# Minibinder design against a Pseudomonadota VIT domain-containing protein

Target sequence: MMTITESKAHAVLIAAFLWLAIGTQFAQAQTSRNEVLDEVVIVDRSECAVIRVKFNLPVKYKNHFPETAGKELRVYLAPVAVTAEERQQVVRSEYFSPPDSDIVEIAEIIYEGRDVVEPYLTLLFAHPMKFSVKQGDDFRSVIISVYLPEAKNGCMP

Starting binder: NDDDDDDEDRRRIRGMSAAELAEEIAITRAEKKFLRQIARQLRAQLRQSSDPEEKREIRRAIQKVMKEQAKLFERLHALLRALKAQ

Folding the sequences together gives this model.
């Protein structure tokens, strides 16, 4: 049976953040046109989450930093922008609302193409996670596997 | 202190029935979703602000929300593990 202390603590936290939300109600929801980022899908597994970041144009994965673990993951990309419209799109910045997951808490997903030498995707986690990154087989996505600290079997279904 | 609260919480979770665990998981998921929405709003405000003092205030609020998100993540993981062990 849940203790009264835990219930009251949760209610107090919710009430405090409702007060903060009142102060933010005039902030326009960020409505970046999603011209580069198509979709972000998270599939939760038993000890990991598999994040597929899909793009609206071909994208080559180059590398990422840090290599294995951290709170902020940057994935460096080479978009293949053929048309003039695509070339304009890839030099902009886009924000994508992170999907829900039981395994990973993502605070931000950002494509950065403005005023940078190389475009990159940023995933900011609420706390440090272990991860790996690879090229999606369709050459229009990147696959990010995020692991629980006790993961023994990798990203098995 | 936070360490003492975490130890007490883990002991409570070990003593819960499957029905109690399911209820707590649902509550924790709802709290995670709410905090995520608040964090998104705060980050949007930060991106739109041009006042250095307002930006510092918003950054402090974001840090507080992120700390609570981390606590709820750990709590959800502990609850799910306990339910799986049943």
């Amino acid at each position: 049976m849940m203790t009264i202390t835990e219930s009251k603590a949760h209610a107090v936290l919710i009430a405090a953040f409702l007060w903060l939300a009142i102060g933010t109600q005039f902030a326009q929801a960020q409505t970046s046109r999603n011209e580069v980022l198509d979709e972000v899908v998270i599939v939760d597994r038993s000890e990991c989450a598999v994040i597929r970041v899909k793009f609206n144009l071909p994208v080559k994965y180059k590398n990422h930093f840090p290599e294995t673990a951290g709170k902020e993951l940057r994935v460096y990309l080479a978009p293949v922008a053929v048309t003039a419209e695509e070339r304009q799109q890839v030099v902009r910045s886009e924000y994508f609302s992170p999907p829900d997951s039981d395994i990973v808490e993502i605070a931000e997903i950002i494509y950065e193409g403005r005023d940078v030498v190389e475009p990159y995707l940023t995933l900011l986690f609420a706390h440090p996670m272990k991860f790996s990154v690879k090229q999606g087989d369709d050459f229009r996505s990147v696959i990010i596997s995020v692991y629980l600290p006790e993961a023994k079997n990798g990203c098995m279904p | 202190n936070d360490d003492d609260d975490d130890d007490e919480d883990r002991r409570r979770i070990r003593g819960m029935s499957a029905a109690e665990l399911a209820e707590e998981i649902a509550i924790t998921r709802a709290e995670k979703k709410f905090l995520r929405q608040i964090a998104r709003q705060l980050r949007a405000q930060l991106r739109q602000s041009s006042d250095p003092e307002e930006k510092r205030e918003i950054r402090r609020a974001i840090q507080k929300v992120m700390k609570e998100q981390a606590k709820l993540f750990e709590r959800l993981h502990a609850l799910l593990r306990a339910l799986k062990a049943q």

All structures and changes in binding were predicted, not measured.

## Round 1: R29E/R40Q/Q41R/F73I

When R29E/R40Q/Q41R/F73I was modeled, the complex with the target was destabilized. Neither this variant nor the starting binder docked convincingly, so contacts could not explain the difference. The starting binder remained the template.

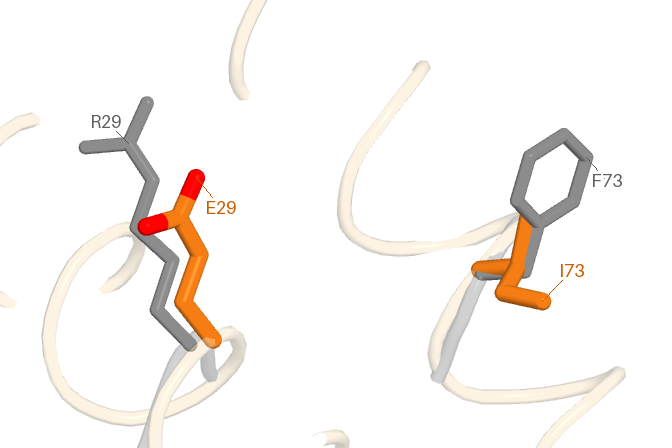
F73I and R29E, overlaid with no target residue nearby, in the close-up colors of gray for old side chains, orange for new and blue for the target. Dashes in these pictures mark polar contacts in a single prediction; only those that persist from model to model count as bonds in the text.

## Round 2: R40E

For the R40E variant, predicted affinity improved. The binder now had a defined pose, with E40 on its second helix resting against target S97. No salt bridge formed there, so removing arginine may have mattered more than adding an acid. This became the template.

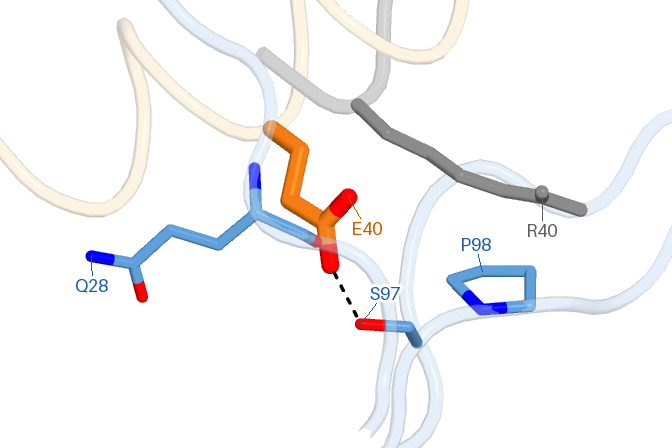
R40E with target Q28, S97 and P98.

## Round 3: K33R

Upon K33R, the modeled complex formed about as readily. Both basic side chains only grazed target D100, suggesting a peripheral position. The template kept K33.

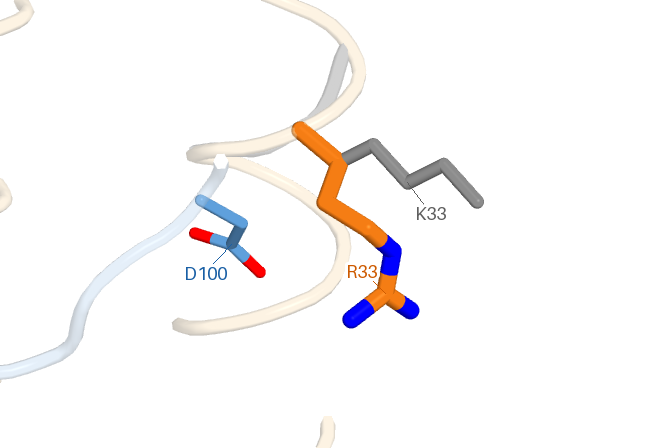
K33R with target D100.

## Round 4: E24M/K32G/R36W

Versus the template, E24M/K32G/R36W was predicted to bind far worse, with no reliable pose. Binder E24 had made no lasting contact, but K32 had formed a salt bridge with target E105, and R36 with target D100 and E105. Removing both positive charges from this acidic loop probably did the damage, although glycine could also have weakened the helix.

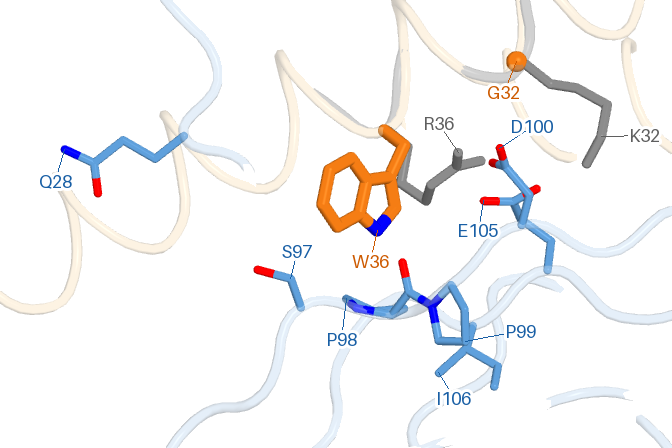
R36W and K32G on the template's pose, with target P98, P99, D100 and E105.

## Round 5: M16L/M66N

M16L/M66N rendered the binder less potent in the prediction. Binder position 16 stayed off the interface. On the third helix, M66 had packed against target L124, whereas the shorter, polar N66 only brushed target A107. The pose shifted and added contacts with target V104, E105 and H127, which apparently did not replace the hydrophobic one.

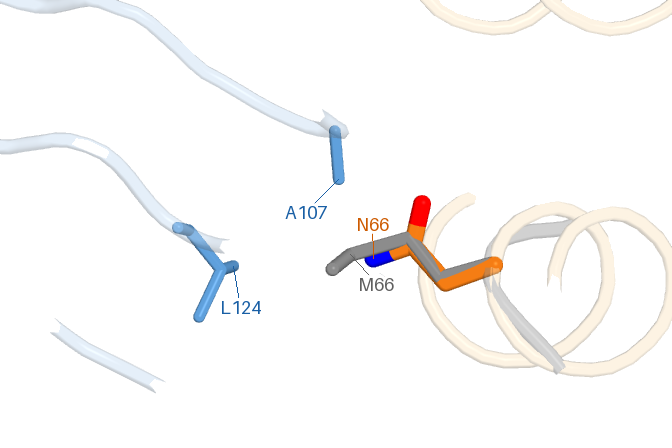
M66N with target A107 and L124.

## Round 6: I27F

When I27F was modeled, the complex was destabilized and its pose became uncertain. Binder I27 had no persistent target contact, so the interface offered no explanation. The ring may have disturbed packing between the binder's own helices.

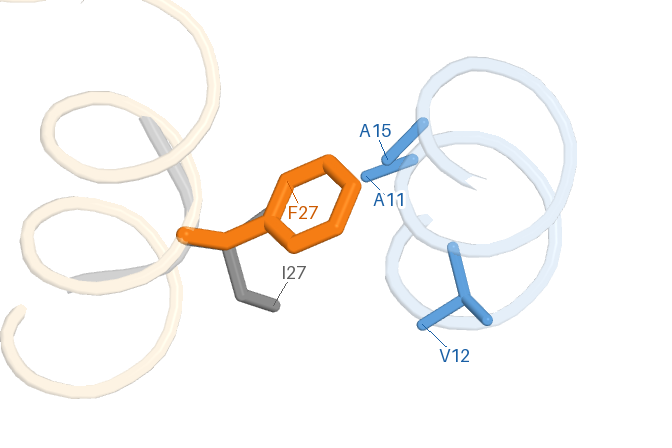
I27F on the template's pose, with target A11, V12 and A15.

## Round 7: F73L/E74Y

For the F73L/E74Y variant, predicted affinity improved greatly. Binder L73 kept the phenylalanine's contacts with target I103 and H127 and exchanged target L148 for V104. Y74 stacked against and hydrogen-bonded to target H127, which E74 had hardly reached.

The binder also shifted, letting its K32 and H77 hydrogen-bond to the backbone of target S101 and I103, respectively. The smaller leucine may have allowed a closer approach, but this round could not separate the changes. Both entered the template.

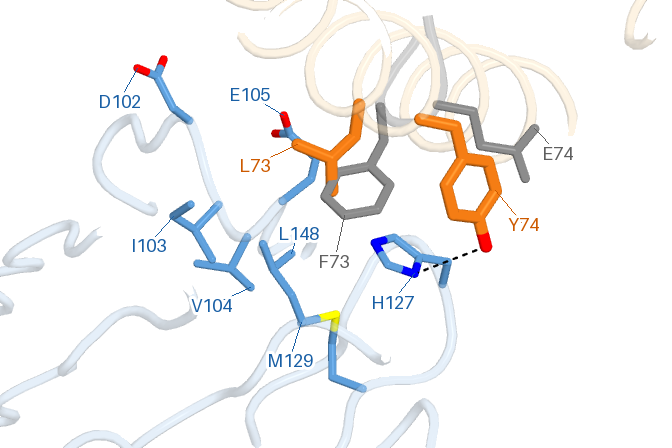
F73L and E74Y with target I103, V104, H127 and L148.

## Round 8: K32H/L73I

Upon K32H/L73I, the modeled complex formed far less readily and had no dependable pose. Histidine, short and mostly neutral, was a poor candidate to replace binder K32's bonds to target S101 and E105. Isoleucine, branched near the backbone, may have fitted target I103, V104 and H127 less well than L73. Either could have been responsible.

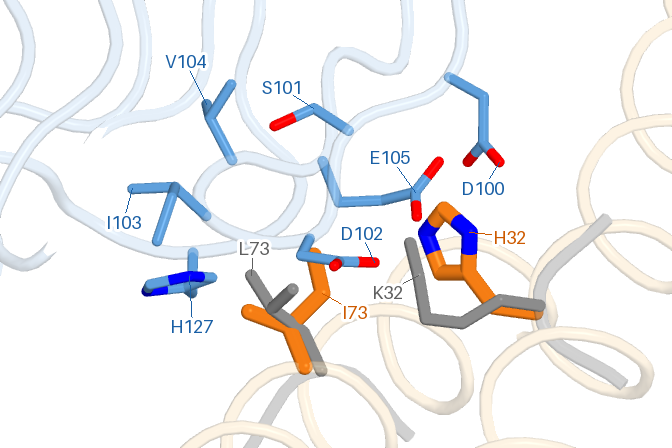
L73I and K32H on the template's pose, with target S101, I103, V104, E105 and H127.

## Round 9: Y74N

Versus the template, Y74N was predicted to bind about equally well. Asparagine gave up the hydrogen bond and most of the packing with target H127. Those contacts thus seemed dispensable, pointing to L73 as the main gain in round 7. The template was unchanged.

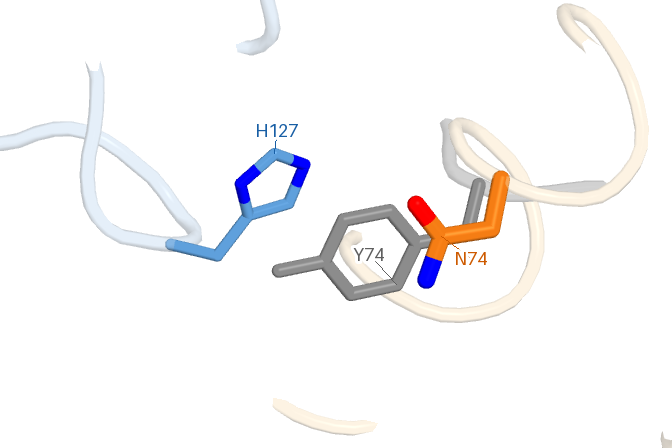
Y74N with target H127.

## Round 10: E40Y/I58L/Y74N

E40Y/I58L/Y74N rendered the binder more potent in the prediction. Y40 lay against target S97 as glutamate had, and in the shifted pose binder R47 gained a salt bridge with target E108. Binder position 58 stayed clear of the target, and N74, neutral on its own, again only skimmed target H127. Y40 was therefore the likeliest contributor, though not isolated. All three were carried forward.

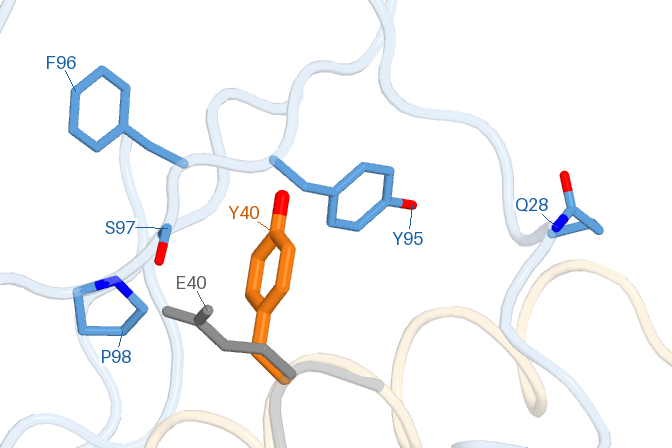
E40Y with target Y95, F96, S97 and P98.

## Round 11: I38Y/L46Y/A61V/E68Q

When I38Y/L46Y/A61V/E68Q was modeled, the complex was stabilized. None of the new side chains held a target contact, and binder I38's packing against target W19 was lost. The benefit appeared indirect: the pose moved, binder Y40 reached target P98, and binder Q69 hydrogen-bonded to target E105. No single change could be credited, and all four joined the template.

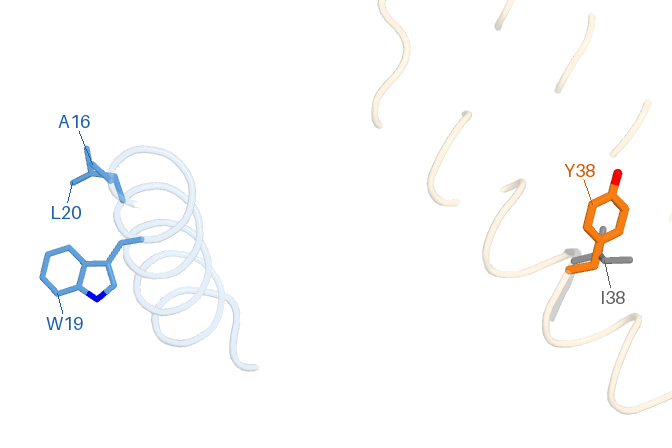
I38Y with target A16, W19 and L20.

## Round 12: E8A

For the E8A variant, predicted affinity held steady. Neither side chain, on the binder's first helix, engaged the target. The template kept E8.

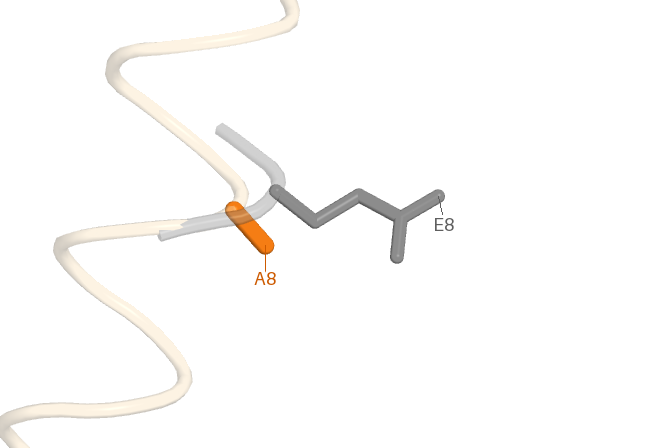
E8A, with no target residue close enough to draw.

## Round 13: R43H/L73W/L76Y

Upon R43H/L73W/L76Y, the modeled complex formed far less readily. Binder H43 touched target Y95 and hydrogen-bonded to target E108, but lost arginine's salt bridge there and its bond to the target A107 backbone. W73 lost target I103 and V104, while Y76 added a hydrogen bond to target D102.

In the shifted pose, binder R36 gained a salt bridge with target E105, but K32 left the target S101 backbone and M66 left target K71 and A126. The larger rings may have displaced the third helix.

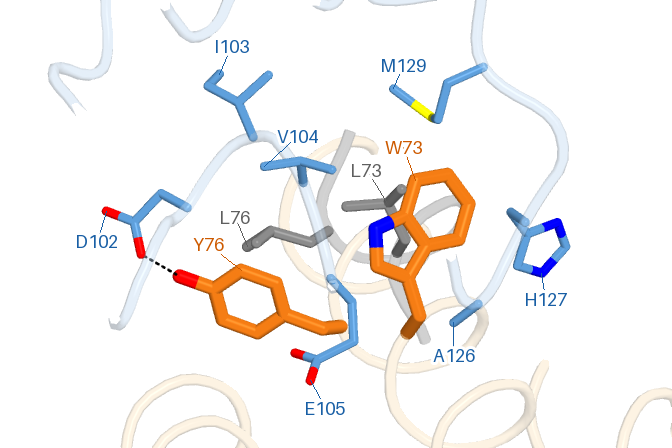
L73W and L76Y with target D102, I103, V104, E105 and H127.

## Round 14: Y40F/L73A/L76F

Versus the template, Y40F/L73A/L76F was predicted to bind far worse. Binder F40 kept target F96 and S97 but lost P98, and F76 still packed against target D102. A73 lost target I103 and V104 and scarcely reached E105 and H127, making its small size the leading suspect. The pose also moved, breaking binder K32's bond to target S101 and loosening R36 and Q69.

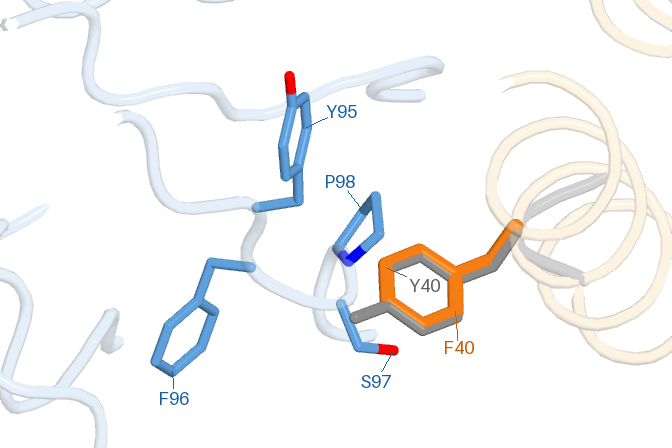
Y40F with target F96, S97 and P98.

## Round 15: K32R/Y40R/V61A/Q63E

K32R/Y40R/V61A/Q63E rendered the binder less potent in the prediction. Binder R32 preserved lysine's bonds and added one to the target V104 backbone, while positions 61 and 63 remained outside the interface. R40, however, only grazed target S97, where tyrosine had covered F96 through P98. As the pose shifted, binder R36 exchanged packing on target P98 and P99 for a salt bridge with E105, and M66 lost target K71.

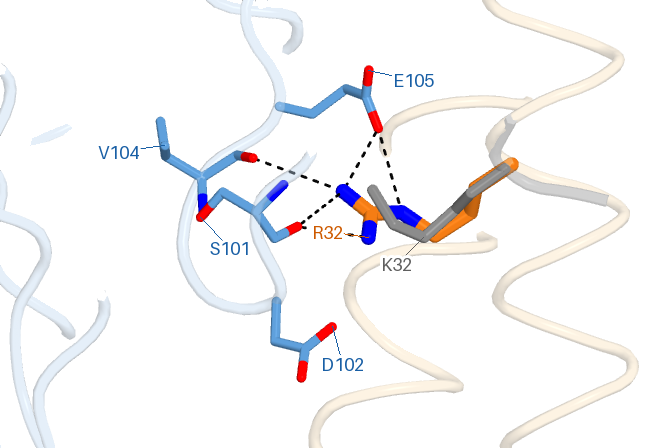
K32R with target S101, D102, V104 and E105.

## Round 16: Y40R

When Y40R was modeled alone, the complex was destabilized. The same contacts were lost at binder position 40, and binder R36 again traded the target prolines for E105. This change was thus enough to account for round 15. A flat ring probably suited the uncharged target F96–P98 stretch better than a flexible cation did.

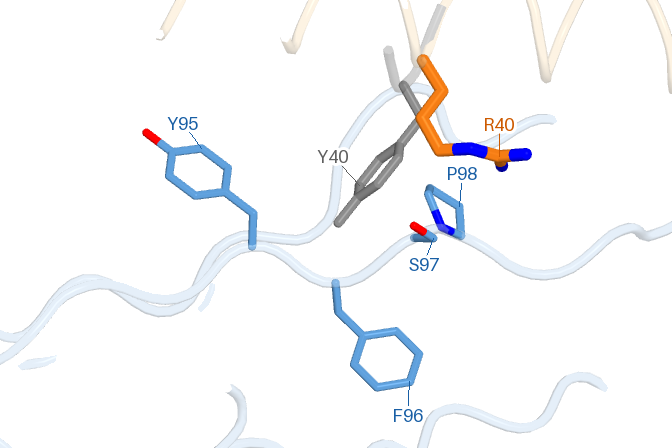
Y40R with target F96, S97 and P98.

## Round 17: R29Y/K32H/Y40W/N74D

For the R29Y/K32H/Y40W/N74D variant, predicted affinity declined sharply, and no credible pose emerged. The changes removed the binder's R29 and K32, salt-bridge partners of target D102 and E105, enlarged the ring at 40 and placed an acid near target H127. As in round 8, lost positive charge was a plausible cause, leaving tryptophan's own effect unresolved.

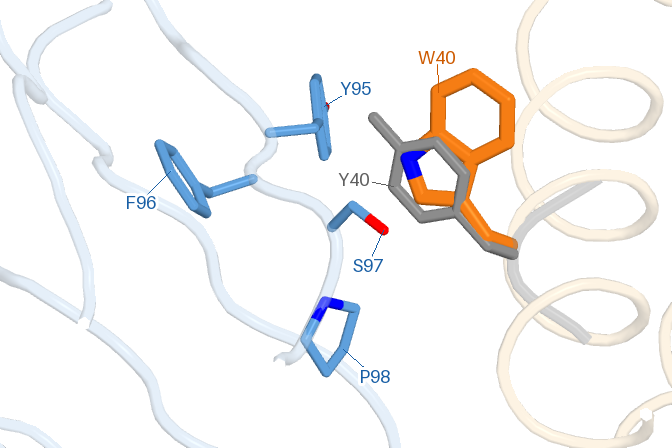
Y40W on the template's pose, with target F96, S97 and P98.

## What the target favored

The best design came from round 11. It had a confidently modeled interface and was predicted to bind far better than the start.

Final binder: NDDDDDDEDRRRIRGMSAAELAEEIAITRAEKKFLRQYAYQLRAQYRQSSDPEEKRELRRVIQKVMKQQAKLLNRLHALLRALKAQ

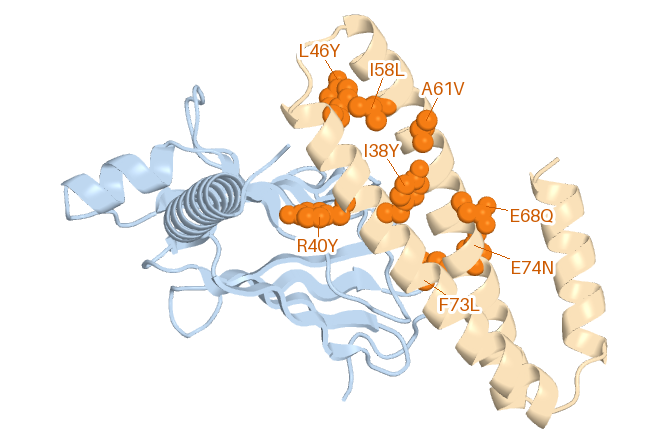
The final complex, with the target pale blue, the binder pale orange and side chains that differ from the start as orange spheres.

The predictions favored long, basic side chains along the binder's second helix, facing the target's acids: R29 at D102, K32 at E105, R36 at D100, and R43 and R47 at E108. K32, R36 and R43 also bonded to the target backbone. Among them, binder position 40 did best as tyrosine, lying across target F96–P98.

On the third helix, they favored medium-sized hydrophobic residues: binder M66 against target A107, L124 and A126, and L73 against target I103, V104 and H127. Binder A70, L76 and L80 extended the packing, while Q69 hydrogen-bonded to target E105 and H77 to the target D102–I103 backbone. Binder positions 8, 33 and 74 tolerated the single changes tried.

The clearest changes to avoid were arginine at binder position 40 and phenylalanine at 27. Variants that removed the charge at 29, 32, 36 or 43, put asparagine at 66, or replaced L73 with alanine, isoleucine or tryptophan were also predicted to bind worse, though those changes were only tested alongside others.